Engineer: How does a nanobody grip a site that mixes greasy helical faces, scattered charges and stretches of backbone? The target is a VapC family toxin from a type II toxin-antitoxin system of an Omnitrophica bacterium.

Target sequence: MSGTSLLLDTNVAIDFLAGEEGAVSFLNDALKKESVIAVSQITRIELLSYPDISDEEQNKVKSFLDGIEVILITEEVEARAIEIRRRNRLKLPDALILATAIACESTLVSNDSQLIRADIPGATVMKIGQG

Starting nanobody: QVQLQESGGGLVQAGGSLRLSCVASGRTIENYPMVWFRQAPGKERKFVAAIALEYTFYAESVKGRFTISRDNAKNTVHLQMNSLKPEDTAVYYCHSGVSLRSGAYWGKGTQVTVSS

In silico complex, binder last:
């Protein structure tokens, strides 16, 4: 039985690390379904470079990242991000995250209405909430 | 490669307790999501409990009776099962967090039989 492959955007990862009820509930549901959870290399950079992060918070981020898969920016991800940016007005981090989701055949988990509405071919975006 | 080995199963009377252990080798599991599933004969595998970072999650049917915990020094996850009921009878499997590249890691399972 396949659990879905889920790629968390940066804000979903932040909400989980902060203990937000919706994000924690989503993780619970993903674990129940044997889903694979990952983040992009861009998200790892953003989490570890978050302004004013305390040593305690940084250790929590490192523990989180160690427990999931971090998908690197490969040549395929780069090529897909280039195509996305040529056709859409997305910021580079968002384009790279979407490209990563497509390259890994993962569902992007995001509450960002801009990413949800972008309707990029080959991308599936799921909102946190009912799950 | 990671190998998971469950232990601690057995025959116990209703109302009794068991403590399951899942020992990992080949990798430190300290930060990995660890999950217990169970499968009764002829039924689909069902979620029991999970631990991820400081969060613990439980199936509704086991809340208040089961406790999942982690012993990082021994690279082990435990499931303390109290107030056992006949419907808890199943093979219990330990499952490690999954990598897109390496797939899921499962133990061989340990049998828990609860007699009434």
């Amino acid at each position: 039985m396949s659990g879905t492959s889920l790629l968390l955007d940066t804000n979903v990862a932040i909400d989980f690390l902060a203990g937000e009820e919706g994000a924690v509930s989503f993780l619970n549901d993903a674990l129940k379904k044997e889903s694979v959870i990952a983040v992009s290399q861009i998200t790892r950079i953003e989490l570890l470079s978050y302004p004013d992060i305390s040593d305690e918070e940084q250790n929590k981020v490192k523990s989180f990242l160690d427990g999931i898969e971090v998908i690197l920016i490969t040549e395929e991800v780069e090529a897909r991000a280039i195509e996305i940016r040529r056709r859409n007005r997305l910021k580079l981090p968002d384009a790279l995250i979407l490209a990563t989701a497509i390259a890994c055949e993962s569902t992007l988990v995001s509450n960002d209405s801009q990413l949800i509405r972008a309707d990029i071919p080959g991308a599936t975006v799921m909102k946190i909430g009912q799950g | 490669q990671v190998q998971l080995q469950e232990s601690g199963g057995g025959l116990v009377q209703a109302g009794g307790s068991l403590r399951l252990s899942c020992v990992a080798s080949g990798r430190t599991i300290e930060n990995y999501p660890m999950v217990w599933f169970r499968q009764a004969p002829g039924k689909e595998r069902k979620f029991v409990a999970a631990i991820a970072l400081e969060y613990t999650f439980y199936a509704e049917s086991v809340k208040g009776r089961f406790t999942i915990s982690r012993d990082n020094a021994k690279n082990t996850v435990h499931l303390q099962m109290n107030s056992l009921k006949p419907e808890d009878t199943a093979v219990y499997y330990c499952h490690s967090g999954v990598s897109l590249r390496s797939g899921a890691y499962w133990g061989k399972g340990t049998q828990v039989t609860v007699s009434s």

Analyst: It has to bury hydrophobic surface without stranding polar groups. All structures and binding effects here are predicted, not measured. Numbering is sequential along each chain, with no antibody scheme. At the start, the binder's CDR1 lies by target Ser63, Asp66 and Gly67, CDR2 covers helical residues including Phe16, Val24 and Leu31, and CDR3 meets the strand residues Val36 and Glu69.

Engineer: Each variant is built on the running best and compared with it. What does p.Leu100Arg do in CDR3?

Analyst: It outperforms the start in silico and is carried forward. Arginine keeps leucine's backbone hydrogen bond to target Glu69 and its contacts with Ser5 and Cys104, but packs less against Val36 and Glu69. Positive charge may suit this acidic neighborhood, although no new salt bridge appears.

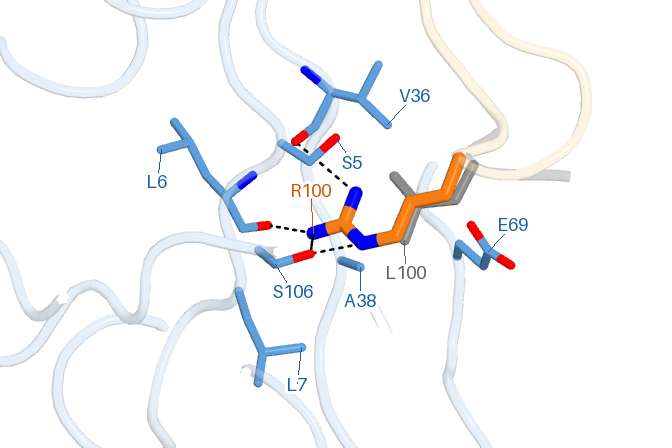
The p.Leu100Arg replacement near target Ser5, Val36 and Glu69, with the old side chain gray, the new one orange and target residues blue. Only one of the repeated predictions is pictured each time, with dashes for its possible hydrogen bonds; a bond that most other predictions lack is treated as absent in the text.

Engineer: And p.Val98Phe, in the same loop?

Analyst: It is far inferior by the score and is dropped. Valine only grazes the target, whereas phenylalanine reaches target Leu27, Leu31, Ile37 and Ile68. Binder Phe57 loses target Leu27 and other contacts shift, but nothing clearly explains so large a setback.

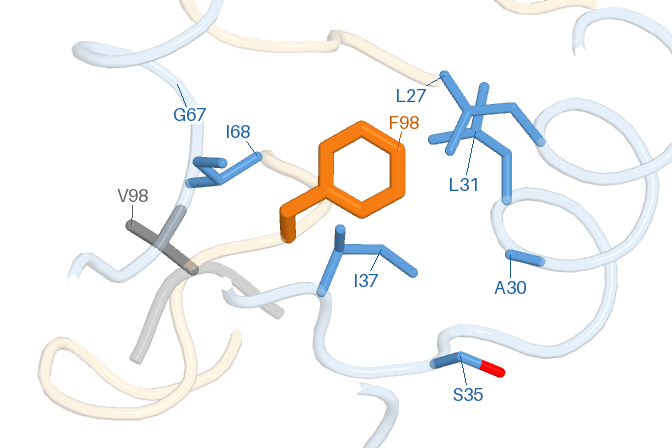
The p.Val98Phe replacement with target Leu27, Leu31, Ile37 and Ile68.

Engineer: What about p.Val35Tyr in CDR1?

Analyst: That is computed to be strongly unfavorable. Valine rests against target Leu31, and with tyrosine the complex cannot be placed reliably. The ring may be too bulky.

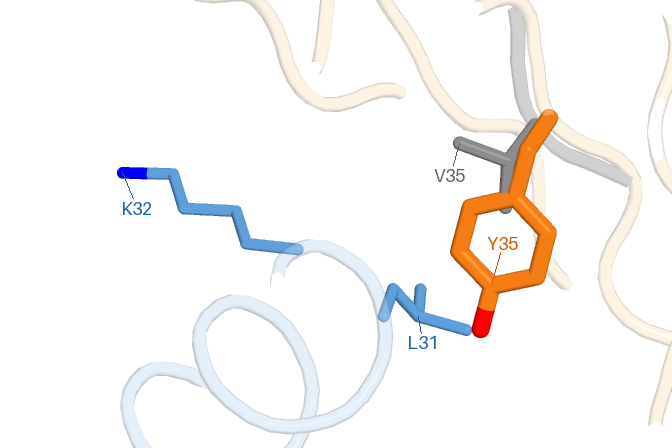
The p.Val35Tyr variant laid onto the earlier pose, by target Leu31 and Lys32.

Engineer: How does p.Pro33Leu fare?

Analyst: It underperforms badly in silico. Proline sits against target Gly67, and leucine leaves the binding geometry uncertain. Proline's compact, rigid ring plausibly shapes CDR1 for this close approach.

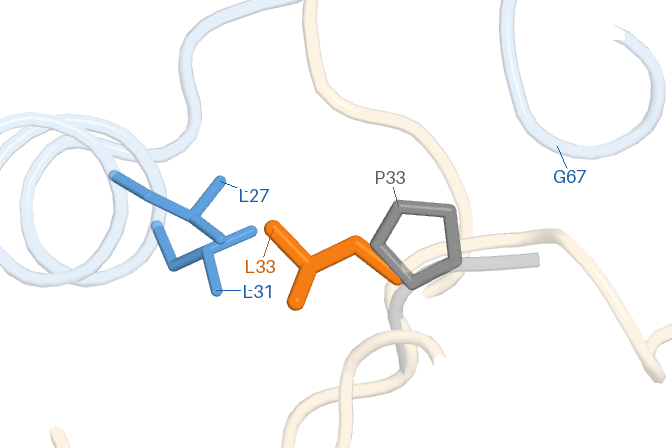
The p.Pro33Leu variant laid onto the earlier pose, by target Leu27, Leu31 and Gly67.

Engineer: Suppose p.Asn31Arg accompanies p.Pro33Leu.

Analyst: The pair is far inferior by the score. Binder Asn31 touches target Ser63 and hydrogen-bonds to Asp66, while the variant has no dependable pose. Arginine does not rescue the proline replacement, and its own effect is unresolved.

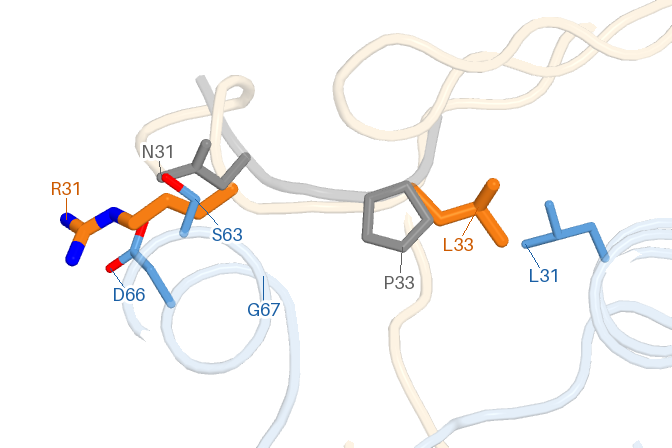
The p.Asn31Arg and p.Pro33Leu variant laid onto the earlier pose, by target Leu31, Ser63, Asp66 and Gly67.

Engineer: And p.Asn31Ser with p.Phe57Leu in CDR2?

Analyst: Together they are computed to be very unfavorable, and no reliable arrangement emerges. Both side chains shrink, risking the hydrogen bond to target Asp66 and the ring's coverage of target Val24, Leu27, Asn28 and Leu31. Either could be responsible.

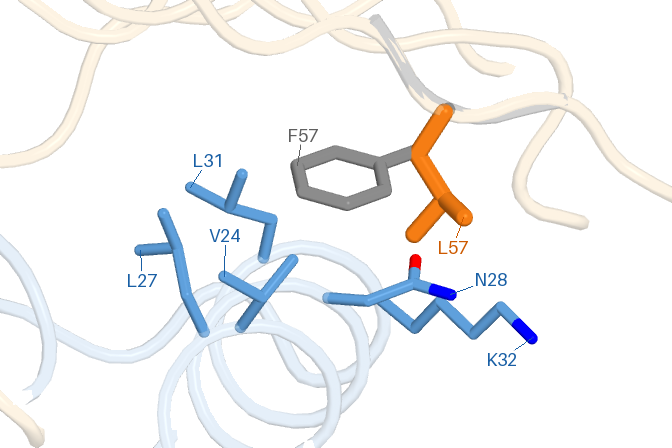
The p.Phe57Leu replacement laid onto the earlier pose, by target Val24, Leu27, Asn28 and Leu31.

Engineer: What happens when p.Val98Phe is combined with p.Ser99Lys?

Analyst: This variant outperforms the running best in silico, and both replacements stay. Both original residues only skim the target. Phe98 now nestles among target Leu27, Ala30, Leu31, Ile37 and Ile68, and pairs backbone to backbone with Ile37. Lys99 hydrogen-bonds to the backbone of target Asp66 and Ile68 and lies along Gly67 and Glu69. Binder residues 32, 35 and 100 give up some packing. Since Phe98 alone does poorly, lysine may anchor the loop so that the ring sits productively, though lysine is not tested alone.

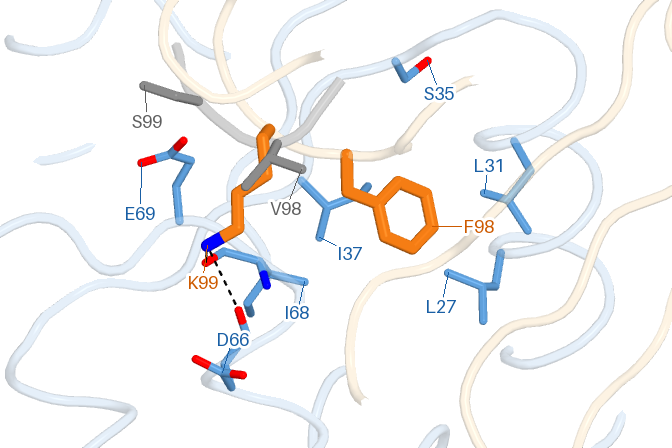
The p.Val98Phe and p.Ser99Lys replacements with target Leu31, Ile37, Asp66 and Ile68.

Engineer: Back in CDR1, what does p.Tyr32Leu bring?

Analyst: It is superior by the score and joins the running best. Old and new side chains alike just brush target Asp66 and Gly67, so the contacts leave the gain unexplained.

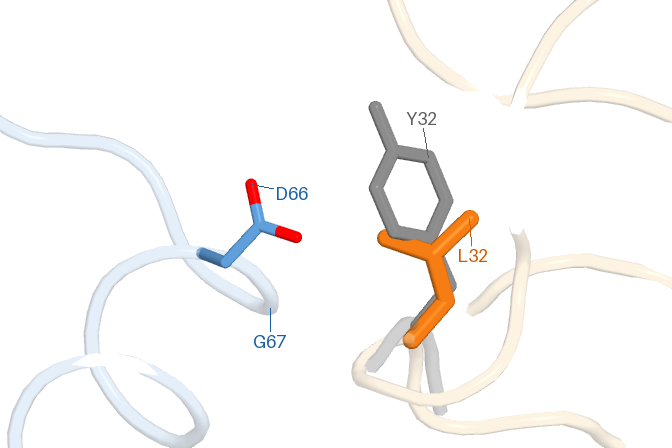
The p.Tyr32Leu replacement beside target Asp66 and Gly67.

Engineer: What about reversing a CDR2 charge with p.Glu54Lys?

Analyst: The reversal is computed to be unfavorable. Glutamate forms a salt bridge with target Lys60, whereas lysine finds no lasting partner. Losing that attraction and bringing like charges together probably accounts for it.

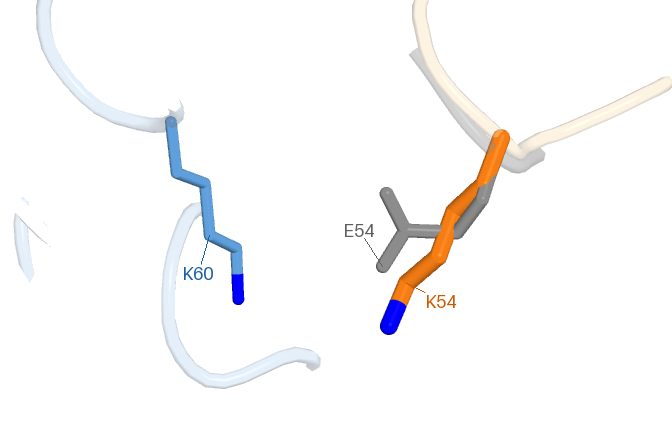
The p.Glu54Lys replacement near target Lys60.

Engineer: How does p.Phe98Ile compare?

Analyst: It underperforms in silico. Of the ring's hydrophobic partners, isoleucine retains only target Ile37, and the backbone bond there disappears. Binder Lys99 also loses its hydrogen bond to target Ile68. With lysine alongside, the ring's reach seems to matter, and the two residues may position each other.

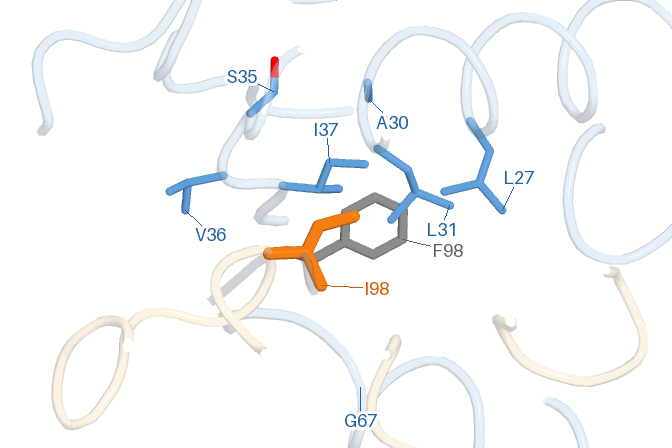
The p.Phe98Ile replacement with target Leu27, Ala30, Leu31 and Ile37.

Engineer: And p.Phe57Asn?

Analyst: By the score, it is markedly inferior. Asparagine keeps target Asn28 and adds a hydrogen bond to Asp29, but abandons Val24 and Leu31. CDR2 gains contacts with target Gly19 and Lys60, while CDR3 loosens at Ile68 and Glu69. Those gains apparently cannot repay the lost hydrophobic cover.

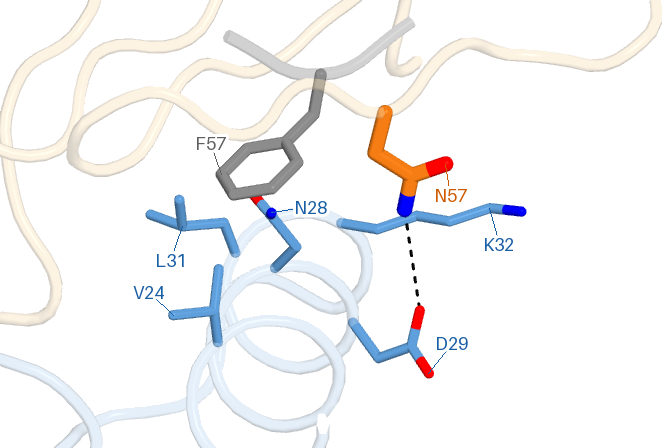
The p.Phe57Asn replacement with target Val24, Asn28, Asp29 and Leu31.

Engineer: What follows from p.Phe98Ile plus p.Lys99Asn?

Analyst: The combination is computed to be unfavorable. Both new residues make only glancing contact, near target Glu69, so the ring's packing and lysine's hydrogen bonds are gone, though binder Phe57 regains target Leu27. Isoleucine alone already costs something, which leaves asparagine's share unclear.

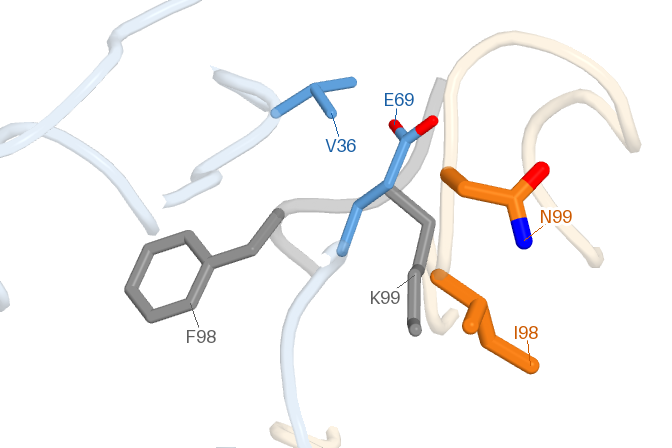
The p.Phe98Ile and p.Lys99Asn replacements by target Val36 and Glu69, with the old binder laid onto the new pose.

Engineer: How about p.Leu32Ile with p.Tyr55Arg?

Analyst: That variant underperforms by a wide margin in silico. Binder residue 32 stays at the fringe of target Asp66 and Gly67. In CDR2, tyrosine covers target Phe16 and Val24, but arginine keeps only Val24. Trading aromatic contact for a charge is a plausible cause, though neither replacement is isolated.

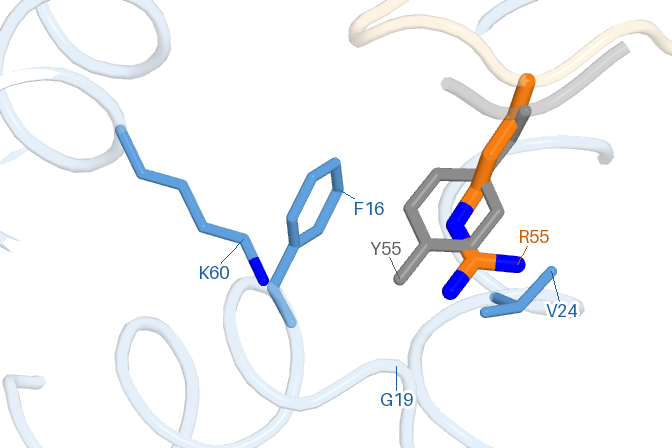
The p.Tyr55Arg replacement with target Phe16, Gly19, Val24 and Lys60.

Engineer: And p.Ala52Phe with p.Tyr55Phe, both in CDR2?

Analyst: The pair is superior by the score and is carried forward. Alanine scarcely reaches target Leu31, whereas Phe52 meets target Phe16, Phe64 and Gly67. Phe55 keeps target Phe16 and Val24 and adds Gly19. Binder Pro33 also picks up target Leu31, and Lys99 picks up Glu69. Fuller burial of the aromatic patch probably helps, but the credit cannot be divided.

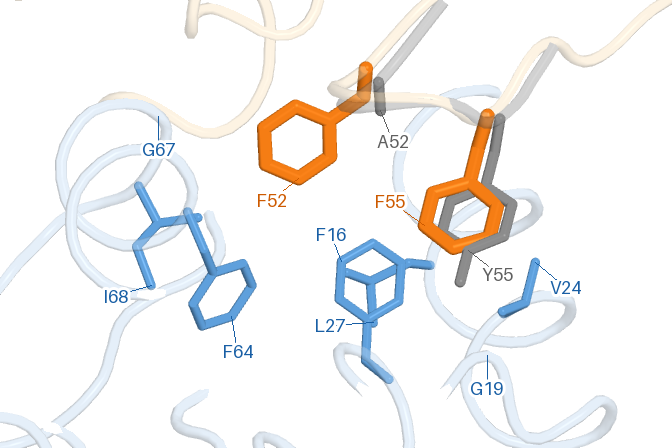
The p.Ala52Phe and p.Tyr55Phe replacements with target Phe16, Gly19, Val24, Phe64 and Gly67.

Engineer: What does p.Gly97Ala do in CDR3?

Analyst: It is about even in silico, so glycine stays. Glycine lightly touches target Gly67, and alanine also brushes Leu31. Binder Phe47 gains contact with that leucine as Pro33 loses it, suggesting little net change.

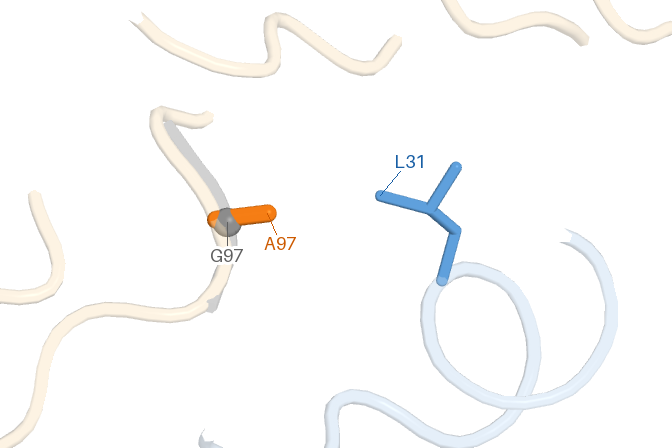
The p.Gly97Ala replacement beside target Leu31.

Engineer: And p.Phe57Met?

Analyst: Methionine is computed to be unfavorable. It touches target Asn28 and Lys32 but leaves Val24 and Leu31, and binder Phe55 loses target Gly19. A flexible hydrophobic chain seems a poor substitute for a flat ring across this helix.

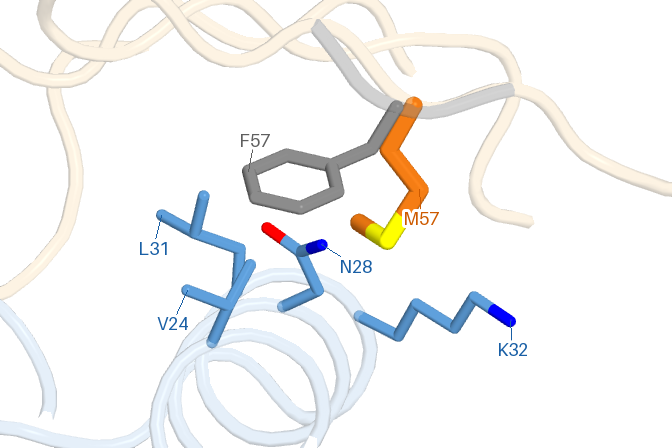
The p.Phe57Met replacement with target Val24, Asn28, Leu31 and Lys32.

Engineer: Which design comes out best overall?

Analyst: The one carrying p.Tyr32Leu, p.Ala52Phe, p.Tyr55Phe, p.Val98Phe, p.Ser99Lys and p.Leu100Arg. It far outperforms the start in silico, with a confidently predicted interface.

Final nanobody: QVQLQESGGGLVQAGGSLRLSCVASGRTIENLPMVWFRQAPGKERKFVAAIFLEFTFYAESVKGRFTISRDNAKNTVHLQMNSLKPEDTAVYYCHSGFKRRSGAYWGKGTQVTVSS

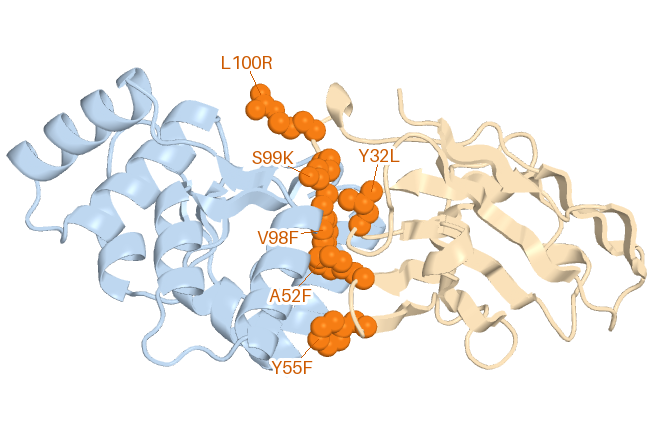
The whole final complex, with the target pale blue, the binder pale orange and side chains that differ from the start as orange spheres.

Engineer: So what does this target want from a binder?

Analyst: The predictions favor aromatic rings at binder positions 52, 55 and 57, covering target Phe16, Phe64, Val24 and Leu31. They favor Phe98 against target Leu31, Ile37 and Ile68 when Lys99 is there to bond with the target backbone, followed by Arg100 beside target Glu69. Leucine is preferred to tyrosine at binder position 32, for unclear reasons.

The modelled interface also keeps polar partners: binder Glu54 with target Lys60, binder Arg27 and Asn31 with target Asp66, and framework Arg45 with target Glu34. The predictions argue against extra bulk at binder positions 33 and 35, positive charge at 54, introducing Phe98 without its lysine, and giving up the ring at 57 or, more tentatively, at 55.